# Fitting a minibinder to a MarR family regulator

How can one small protein cover oily side chains while accommodating the charges scattered among them? That is the problem posed by this largely helical site on a MarR family winged helix-turn-helix transcriptional regulator from an unclassified Planococcus. Its aromatic and aliphatic residues favor burial, while their acidic and basic neighbors need water or a polar partner.

Target sequence: MENITVKTKLDQFFEKSQSLERIYEEYALSKGLTYMSFTVLGIIYDNPESCTQKLIVDRSLYTKQSVNLIIKSFWQDGYVELKEDPADRRNKKIYFTGKGRIYADEVIGKLQNVEKQAMEQLSDDQWEQLLQMVDVFEKKFLSGMADLLSSNA

The binder has 70 residues, arranged as an N-terminal loop and three helices.

Starting binder: FLFFYQYRVAMKKIDDYEKDPSPDGEKDLKELIKKLLKLYRDYSKSDDPASKLIAFFILMLIVYAAYVLS

In silico complex, binder last:
């Protein structure tokens, strides 16, 4: 009975997330991007002076091989340049070209403005209240998961 | 908001295991949980409200994956 209630709440939560995910996918397709290439573009955009292949892989759910193919495609299209990291040749630094920055401003920058405007519909107090409720759940769940993972080791 | 771009990958793995459990699927789902925990820690480091919400969405995916494994 309690498990049925938990599943119902999880289903309700993810129904909302599903509608948001569909909007992001539709936007990416409208710009001629796959969902994966859209994700990679966004990571580079958010880390303009510090982006590497390792960072992209660490910040995503995609394989190193898939990420490498996307980076190569952006390089071939003239959007990015690659520079070796003197400390680690495997971990090349990724920079936008001028063409790439203009493209990324149009695709990711405009999206981020829409996200900002949506966030501004909530007051600072409403944001704080939301984050406090999130914190209550996080603290209890994380302690419970730590206990569970230790018992399975 | 980077996490929403990747939501589909996580949900597909969880849904596939729920519909057709297997030892290989269980291994894949445990690897997903490890990756999601790493992402959660990265987003939780920021005091930015958007990063905190992204961290919460990642945590809810972990909860869903753990529920399906049980």
């Amino acid at each position: 009975m309690e498990n049925i209630t938990v599943k119902t709440k999880l289903d309700q939560f993810f129904e909302k997330s599903q509608s948001l995910e569909r909007i992001y996918e539709e936007y990416a397709l409208s710009k001629g991007l796959t969902y994966m290439s859209f994700t990679v573009l966004g990571i580079i955009y958010d880390n303009p002076e510090s982006c590497t292949q390792k960072l992209i892989v660490d910040r995503s759910l995609y394989t190193k091989q898939s990420v490498n193919l996307i980076i190569k495609s952006f390089w071939q299209d003239g959007y990015v340049e690659l520079k070796e990291d003197p400390a680690d040749r495997r971990n090349k630094k990724i920079y936008f070209t001028g063409k790439g920055r203009i493209y990324a401003d149009e695709v990711i920058g405009k999206l981020q403005n829409v996200e900002k405007q949506a966030m501004e519909q909530l007051s600072d107090d409403q944001w704080e209240q939301l984050l406090q409720m999130v914190d209550v759940f996080e603290k209890k769940f994380l302690s419970g998961m730590a206990d569970l993972l230790s018992s399975n080791a | 908001f980077l996490f929403f771009y990747q939501y589909r990958v996580a949900m597909k793995k969880i849904d596939d295991y729920e519909k057709d459990p297997s030892p290989d699927g269980e291994k894949d789902l445990k690897e997903l949980i490890k990756k999601l925990l790493k992402l959660y820690r990265d987003y939780s480091k920021s005091d930015d409200p958007a990063s905190k919400l992204i961290a919460f969405f990642i945590l809810m995916l972990i909860v869903y994956a753990a529920y399906v494994l049980s």

Every structure and binding outcome here is predicted by computation, and none is measured.

In the starting model, the binder's loop lies near target Tyr24 and Tyr35, and its first two helices meet target Leu61. Helix 3 follows a hydrophobic surface that includes target Phe13, Phe14, Trp127 and Phe137. Each variant changes the best binder so far, called the reference, and its changes carry forward only if it comes out ahead.

## 1. Binder positions 36 and 52

Problem: What happens on changing Leu36 to Pro in helix 2 and Lys52 to Phe in helix 3?

Solution: The predicted effect is strongly negative, and the binder can no longer be placed reliably. Originally, Leu36 rests against target Leu61 and Lys52 against target Leu131. Proline lacks the backbone NH that a helix uses for hydrogen bonding, so a disrupted helix 2 is plausible, though Phe52 may contribute.

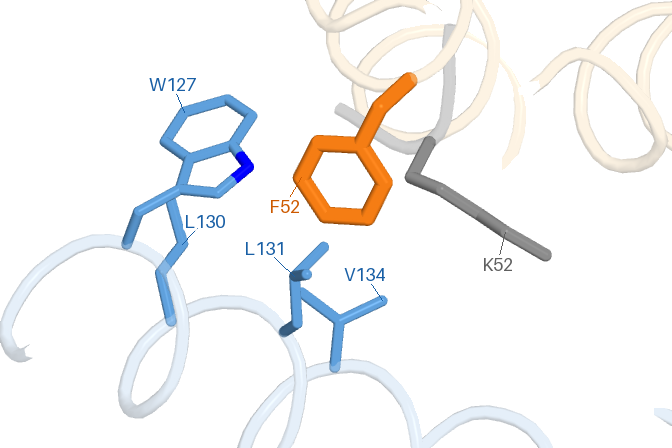
Lys52 to Phe near target Trp127, Leu131 and Val134, with the old side chain gray, the new one orange and target residues blue. Each close-up shows one of several predicted models, with close polar atoms joined by dashes; the discussion ignores those that don't recur across predictions.

## 2. Binder positions 8 and 63

Problem: How does the binder fare with Arg8 to His in helix 1 and Val63 to Ile in helix 3?

Solution: Predicted binding is about the same. His8 stays against target Glu21 and Tyr35 but lacks arginine's salt bridge to Glu25. Ile63 keeps target Phe137 and Phe141 while losing Leu10. Neither lost contact appears essential in this setting.

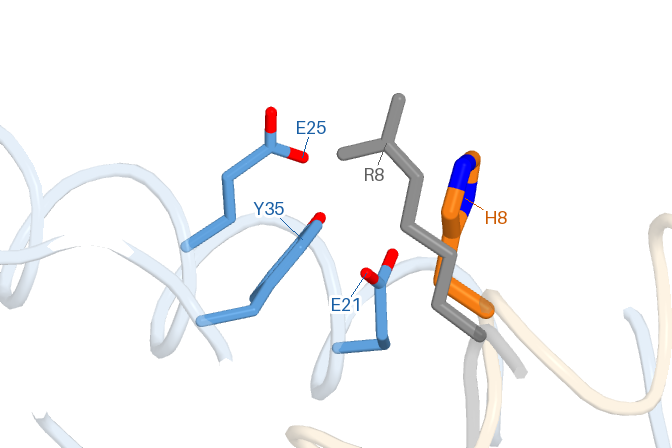
Arg8 to His beside target Glu21, Glu25 and Tyr35.

## 3. Binder positions 38, 40, 42 and 52

Problem: What follows from Lys38 to Arg, Tyr40 to Val and Asp42 to Glu in helix 2, plus Lys52 to Glu?

Solution: The predicted effect is neutral. Position 38 loses its salt bridge to target Asp58, and position 40 its hydrogen bond to target Glu138. Glu42 pairs with target Arg59 but also approaches Asp58, while Glu52 sits near target Glu138. The new attraction may offset the losses and like-charge repulsions.

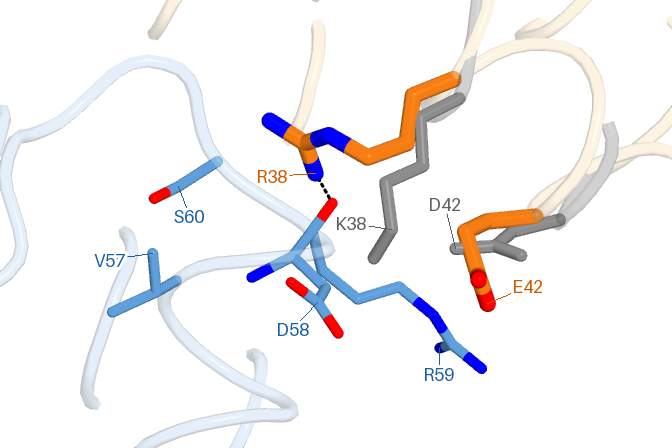
Asp42 to Glu and Lys38 to Arg near target Asp58 and Arg59.

## 4. Binder position 60

Problem: Does Met60 to Leu, in helix 3, make a difference?

Solution: The modelled interaction holds steady. Leucine meets target Phe13, Phe14 and Phe137, as methionine does, and adds Leu10. Meanwhile, binder Val63 loses target Leu10 and binder Phe56 loses target Phe13, which suggests that hydrophobic packing is merely redistributed.

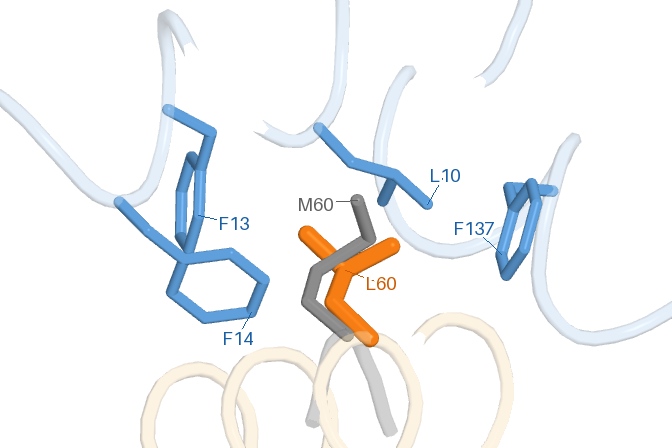
Met60 to Leu among target Leu10, Phe13, Phe14 and Phe137.

## 5. Binder positions 1, 4, 53 and 67

Problem: What about Phe1 to Leu and Phe4 to Leu in the loop, with Leu53 to Arg and Tyr67 to Ser in helix 3?

Solution: This variant falls far behind in the prediction, with no dependable binding geometry. In the reference, Phe1 touches target Glu115 and Met119, Phe4 meets target Leu20 and Tyr24, and Tyr67 lies against target Lys7. Leu53 nestles among target Trp127, Leu130 and Leu131. Burying arginine's charge there could be costly, but the changes cannot be judged separately.

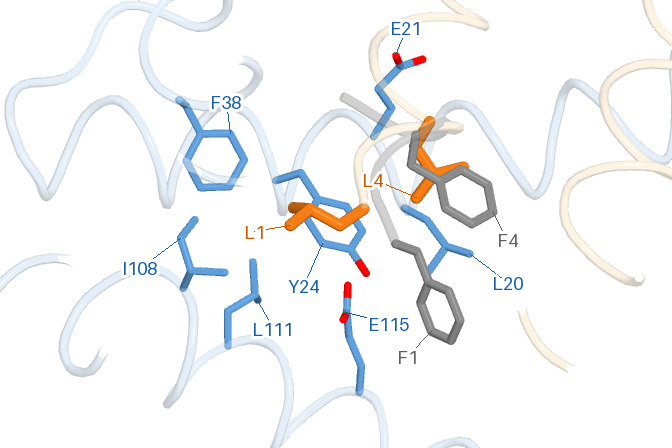
Phe4 to Leu and Phe1 to Leu with target Leu20, Tyr24, Phe38 and Glu115.

## 6. Binder positions 4 and 40

Problem: What does Phe4 to Leu do when paired with Tyr40 to Met?

Solution: The variant comes out roughly level in the prediction. Leu4 keeps target Tyr24 but loses Leu20 and a backbone hydrogen bond to Tyr35. Met40 gives up tyrosine's hydrogen bond to target Glu138. This tolerance makes Leu4 unlikely to explain variant 5 by itself.

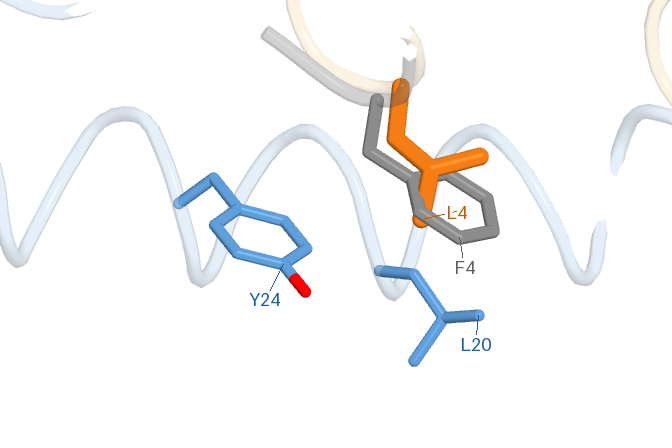
Phe4 to Leu beside target Leu20 and Tyr24.

## 7. Binder positions 58 and 67

Problem: How do Ile58 to Asn and Tyr67 to Ile, both in helix 3, affect the complex?

Solution: They are predicted to stabilize it, and this variant becomes the reference. Position 67 shifts from target Lys7 to Val6, a natural nonpolar partner for isoleucine. Position 58 has no consistent target contact before or after. Farther away, binder Phe1 gains target Phe38, Ile108 and Leu111, so the benefit may be partly indirect, and either change could be responsible.

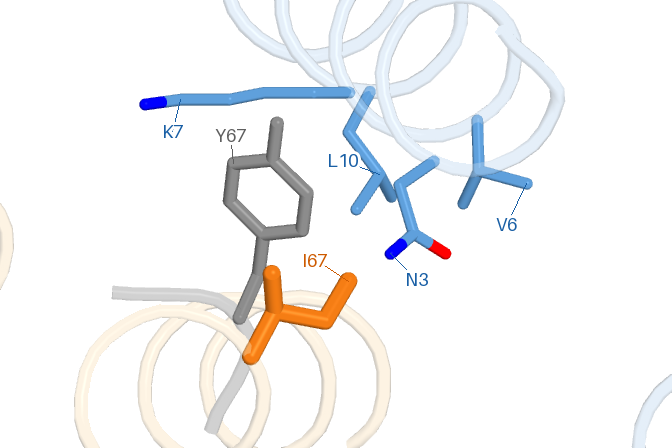
Tyr67 to Ile near target Asn3, Val6, Lys7 and Leu10.

## 8. Binder position 57

Problem: What is the effect of Phe57 to Glu in helix 3?

Solution: The modelled interaction gets stronger, so Glu57 joins the reference. Both side chains lie against target Phe13. Elsewhere, binder Tyr5 gains target Gly42, binder Phe1 trades target Phe38 for Glu115, and binder Tyr64 loses a hydrogen bond to target Asp11. Glutamate may pack with its carbon atoms while keeping its charge in water, but the contacts do not clearly explain the gain.

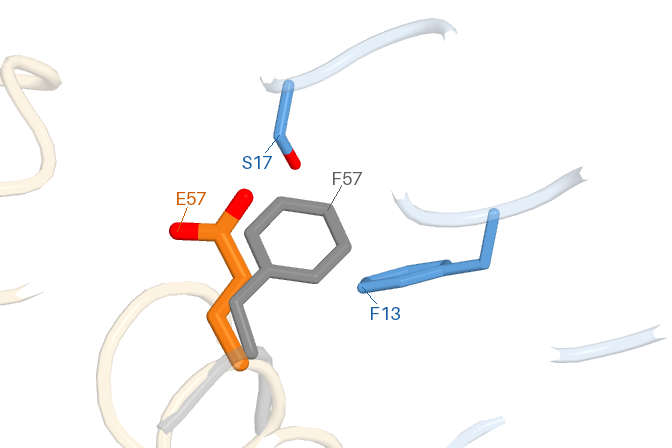
Phe57 to Glu beside target Phe13 and Ser17.

## 9. Binder positions 2 and 7

Problem: What comes of Leu2 to Met in the loop and Tyr7 to Met in helix 1?

Solution: The pair is predicted to weaken binding. Position 2 leaves target Glu115 and Met119 for Phe38, losing a backbone hydrogen bond. Tyr7 spans target Phe14, Ser17, Gln18 and Glu21, whereas methionine reaches only Phe14 and Ser17. A broad ring with a hydroxyl may suit this partly polar patch better, although the loop's rearrangement could also matter.

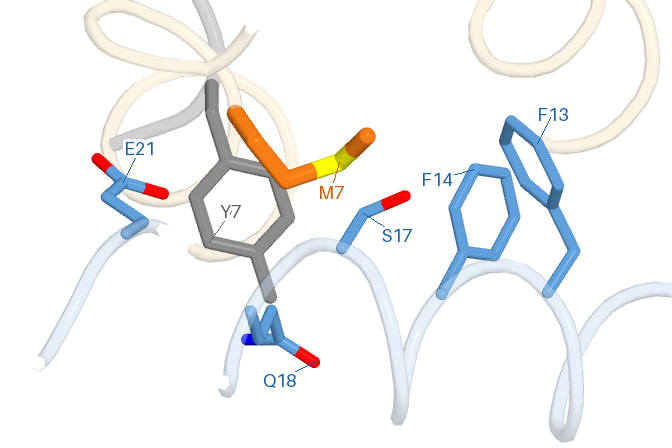
Tyr7 to Met against target Phe14, Ser17, Gln18 and Glu21.

## 10. Binder positions 39 and 62

Problem: Where do Leu39 to His in helix 2 and Ile62 to Leu in helix 3 leave the design?

Solution: It comes out behind in the prediction. His39 trades leucine's contact with target Arg59 for hydrogen bonds to Asp58, and Leu62 reaches target Phe141. However, binder Gln6 loses its hydrogen bond to the backbone of target Arg59, and binder Phe56 leaves target Phe137. The new contacts may not repay those losses.

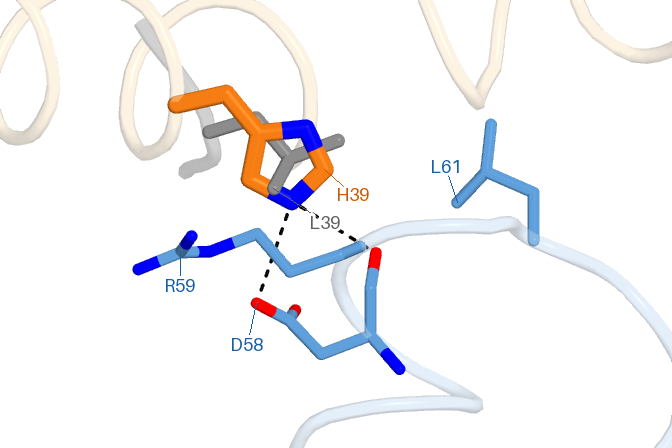
Leu39 to His near target Asp58, Arg59 and Leu61.

## 11. Binder positions 1 and 67

Problem: How does the complex respond to Phe1 to Leu and Ile67 to Glu?

Solution: The modelled interaction gets much weaker. Phe1 touches target Asp46, Ile108, Leu111, Gln112 and Glu115. The smaller leucine retains only Ile108 of these and shifts toward target Phe38 and Gly42. Glu67 loses target Asn3 and brings a charge beside nonpolar Val6. Both reduced packing and mismatched polarity are plausible causes.

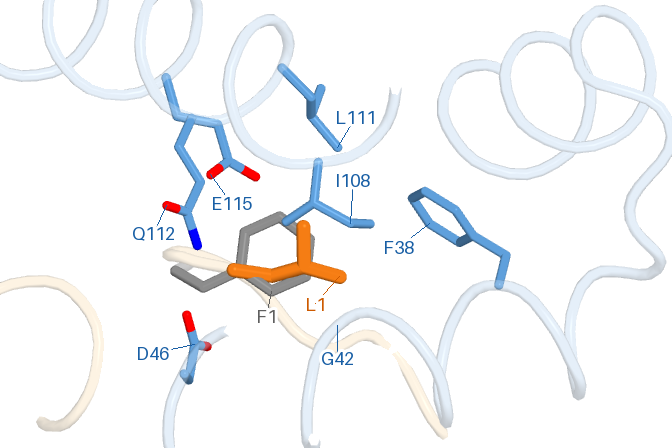
Phe1 to Leu among target Phe38, Asp46, Ile108, Leu111 and Glu115.

## 12. Binder positions 8, 40, 52 and 53

Problem: What results from combining Arg8 to Glu, Tyr40 to Ser, Lys52 to Ile and Leu53 to Trp?

Solution: The set is predicted to destabilize the complex greatly. Arg8 forms salt bridges with target Glu21 and Glu25, while Glu8 confronts them with a like charge. Ser40 loses tyrosine's contact with target Leu142, Ile52 settles against target Leu131 and Val134, and Trp53 keeps target Trp127 and Leu130. Repulsion at position 8 is a likely contributor, though it is not tested alone.

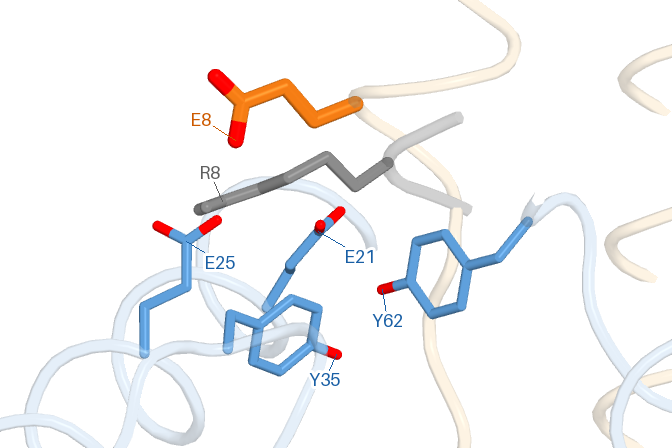
Arg8 to Glu near target Glu21, Glu25, Tyr35 and Tyr62.

## 13. Binder position 59

Problem: Does Leu59 to Ile, an exchange of isomers in helix 3, matter?

Solution: The predicted effect is negative. Both residues touch target Phe137 and Phe141, so the local contacts offer no explanation, although distant binder Phe1 loses target Asp46 and Glu115. Isoleucine branches closer to the backbone and may fit this helix less comfortably.

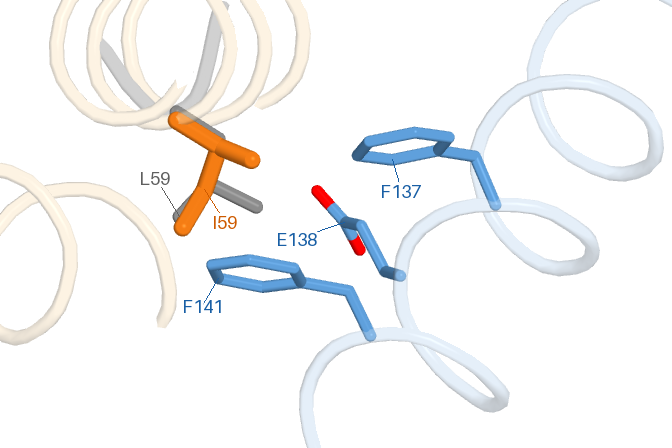
Leu59 to Ile beside target Phe137, Glu138 and Phe141.

## 14. Binder positions 8, 32, 39 and 40

Problem: What if Arg8 to Val accompanies Leu32 to Phe, Leu39 to Glu and Tyr40 to Phe?

Solution: Binding is predicted to weaken sharply. Helix 2 gains contacts: Phe32 meets target Leu61, Glu39 forms a salt bridge with target Arg59, and Phe40 adds target Glu138. But Val8 cannot make arginine's salt bridges, and binder Phe1 loses target Asp46, Ile108 and Leu111. The losses near the binder's N-terminus may outweigh the gains on helix 2.

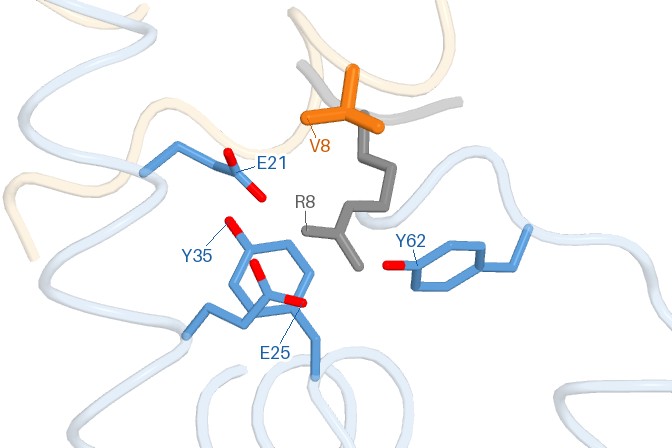
Arg8 to Val with target Glu21, Glu25, Tyr35 and Tyr62.

## 15. Binder positions 4 and 6

Problem: What do Phe4 to Asn in the loop and Gln6 to Ala in helix 1 bring?

Solution: They are predicted to strengthen binding, and both enter the reference. By now Phe4 only grazes target Phe14, so little is lost when Asn4 finds no lasting partner. Ala6 still touches target Leu61 and bonds backbone to backbone with target Arg59, which requires no long side chain. Binder Glu57 also gains a hydrogen bond to target Ser17, a possible source of the improvement.

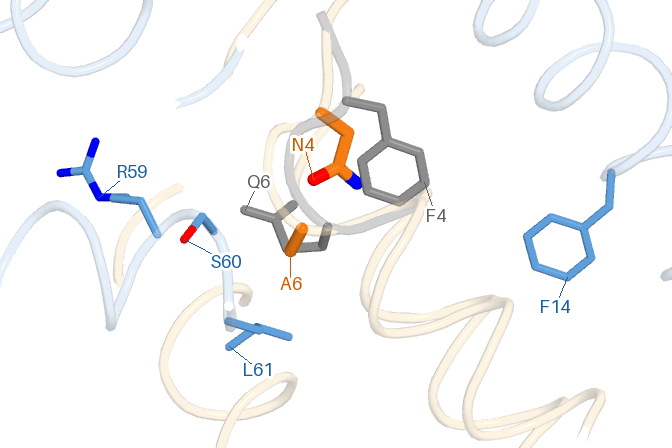
Gln6 to Ala and Phe4 to Asn with target Phe14, Arg59, Ser60 and Leu61.

## 16. Binder positions 3, 25, 50 and 60

Problem: How do Phe3 to Arg in the loop, Gly25 to Thr in helix 2, and Ala50 to Leu and Met60 to Leu in helix 3 add up?

Solution: The predicted effect is positive, making this the reference. Phe3 lies against target Tyr24, Tyr35, Phe38 and Thr39, whereas Arg3 meets target Gln112 and forms a salt bridge with Glu115. Binder Phe1 gains target Ser17 and a backbone hydrogen bond to Glu21. Positions 25 and 50 stay off the interface, and Leu60 keeps methionine's partners. Since Leu60 alone is neutral in variant 4, the rearranged loop is an appealing but unproven explanation.

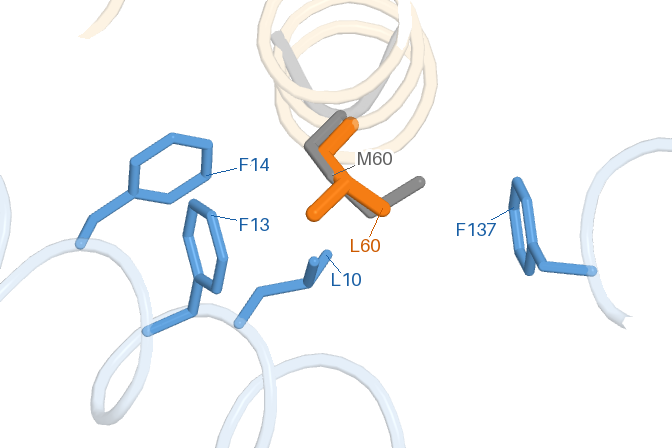
Met60 to Leu with target Leu10, Phe13, Phe14 and Phe137.

## 17. Binder positions 2, 35, 59 and 61

Problem: What happens with Leu2 to Ile, Lys35 to Arg, Leu59 to Gln and Leu61 to Met?

Solution: The modelled interaction is essentially unchanged, and the reference stays. Each position keeps its packing partners, including target Phe137 and Phe141 for Gln59. Arg35 adds a hydrogen bond to the backbone of target Val57, while binder Phe1 loses target Ser17 and Glu21. Tolerance of glutamine hints that the trouble with Ile59 concerns shape more than hydrophobicity.

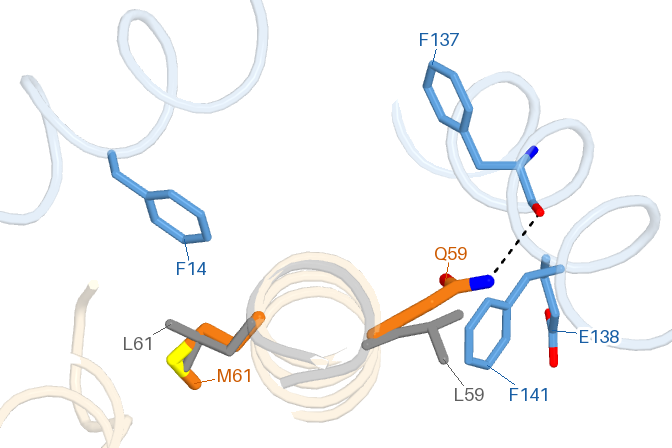
Leu59 to Gln and Leu61 to Met near target Phe14, Phe137 and Phe141.

## The resulting design

Variant 16 is the best overall and comes out far ahead of the start in the prediction, with a confidently modelled interface. It carries Phe3 to Arg, Phe4 to Asn, Gln6 to Ala, Gly25 to Thr, Ala50 to Leu, Phe57 to Glu, Ile58 to Asn, Met60 to Leu and Tyr67 to Ile.

Final binder: FLRNYAYRVAMKKIDDYEKDPSPDTEKDLKELIKKLLKLYRDYSKSDDPLSKLIAFENLLLIVYAAIVLS

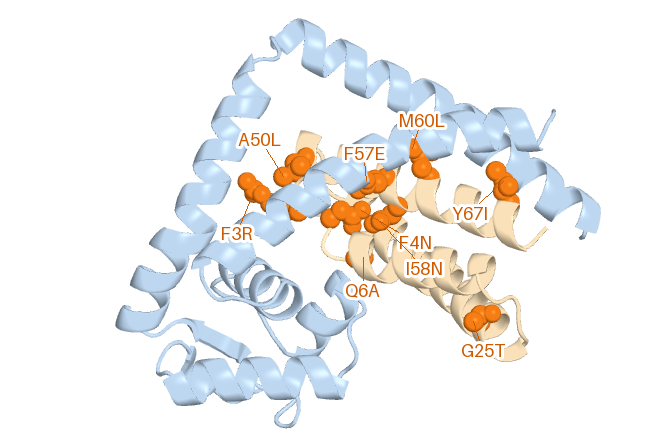
The whole final complex, with the target pale blue, the binder pale orange and side chains that differ from the start as orange spheres.

## What this target wants from a binder

The predictions favor a mostly hydrophobic face on helix 3. Binder Leu53 meets target Trp127 and Leu130, while binder Phe56, Leu59, Leu60, Val63 and Tyr64 cover the surface around target Leu10, Phe14, Phe137 and Phe141. Position 60 accepts leucine or methionine, and isoleucine at 67 suits target Val6. At position 57, glutamate is favored over phenylalanine, the only gain traced to a single change.

Near the binder's N-terminus, the favored designs mix chemistries: aromatic rings at 1, 5 and 7, polar asparagine at 4, a small residue at 6, and arginines at 3 and 8 facing target Glu115 and Glu25. Binder Ala6, Val9, Lys35 and Leu39 gather around target Leu61.

The predictions disfavor isoleucine at 59. With less certainty, because these changes come in groups, they argue against proline within helix 2, leucine at 1, methionine at 7, glutamate or valine at 8, arginine at 53 and glutamate at 67. A new local contact is no guarantee of stronger predicted binding, so each change is best judged across the whole interface.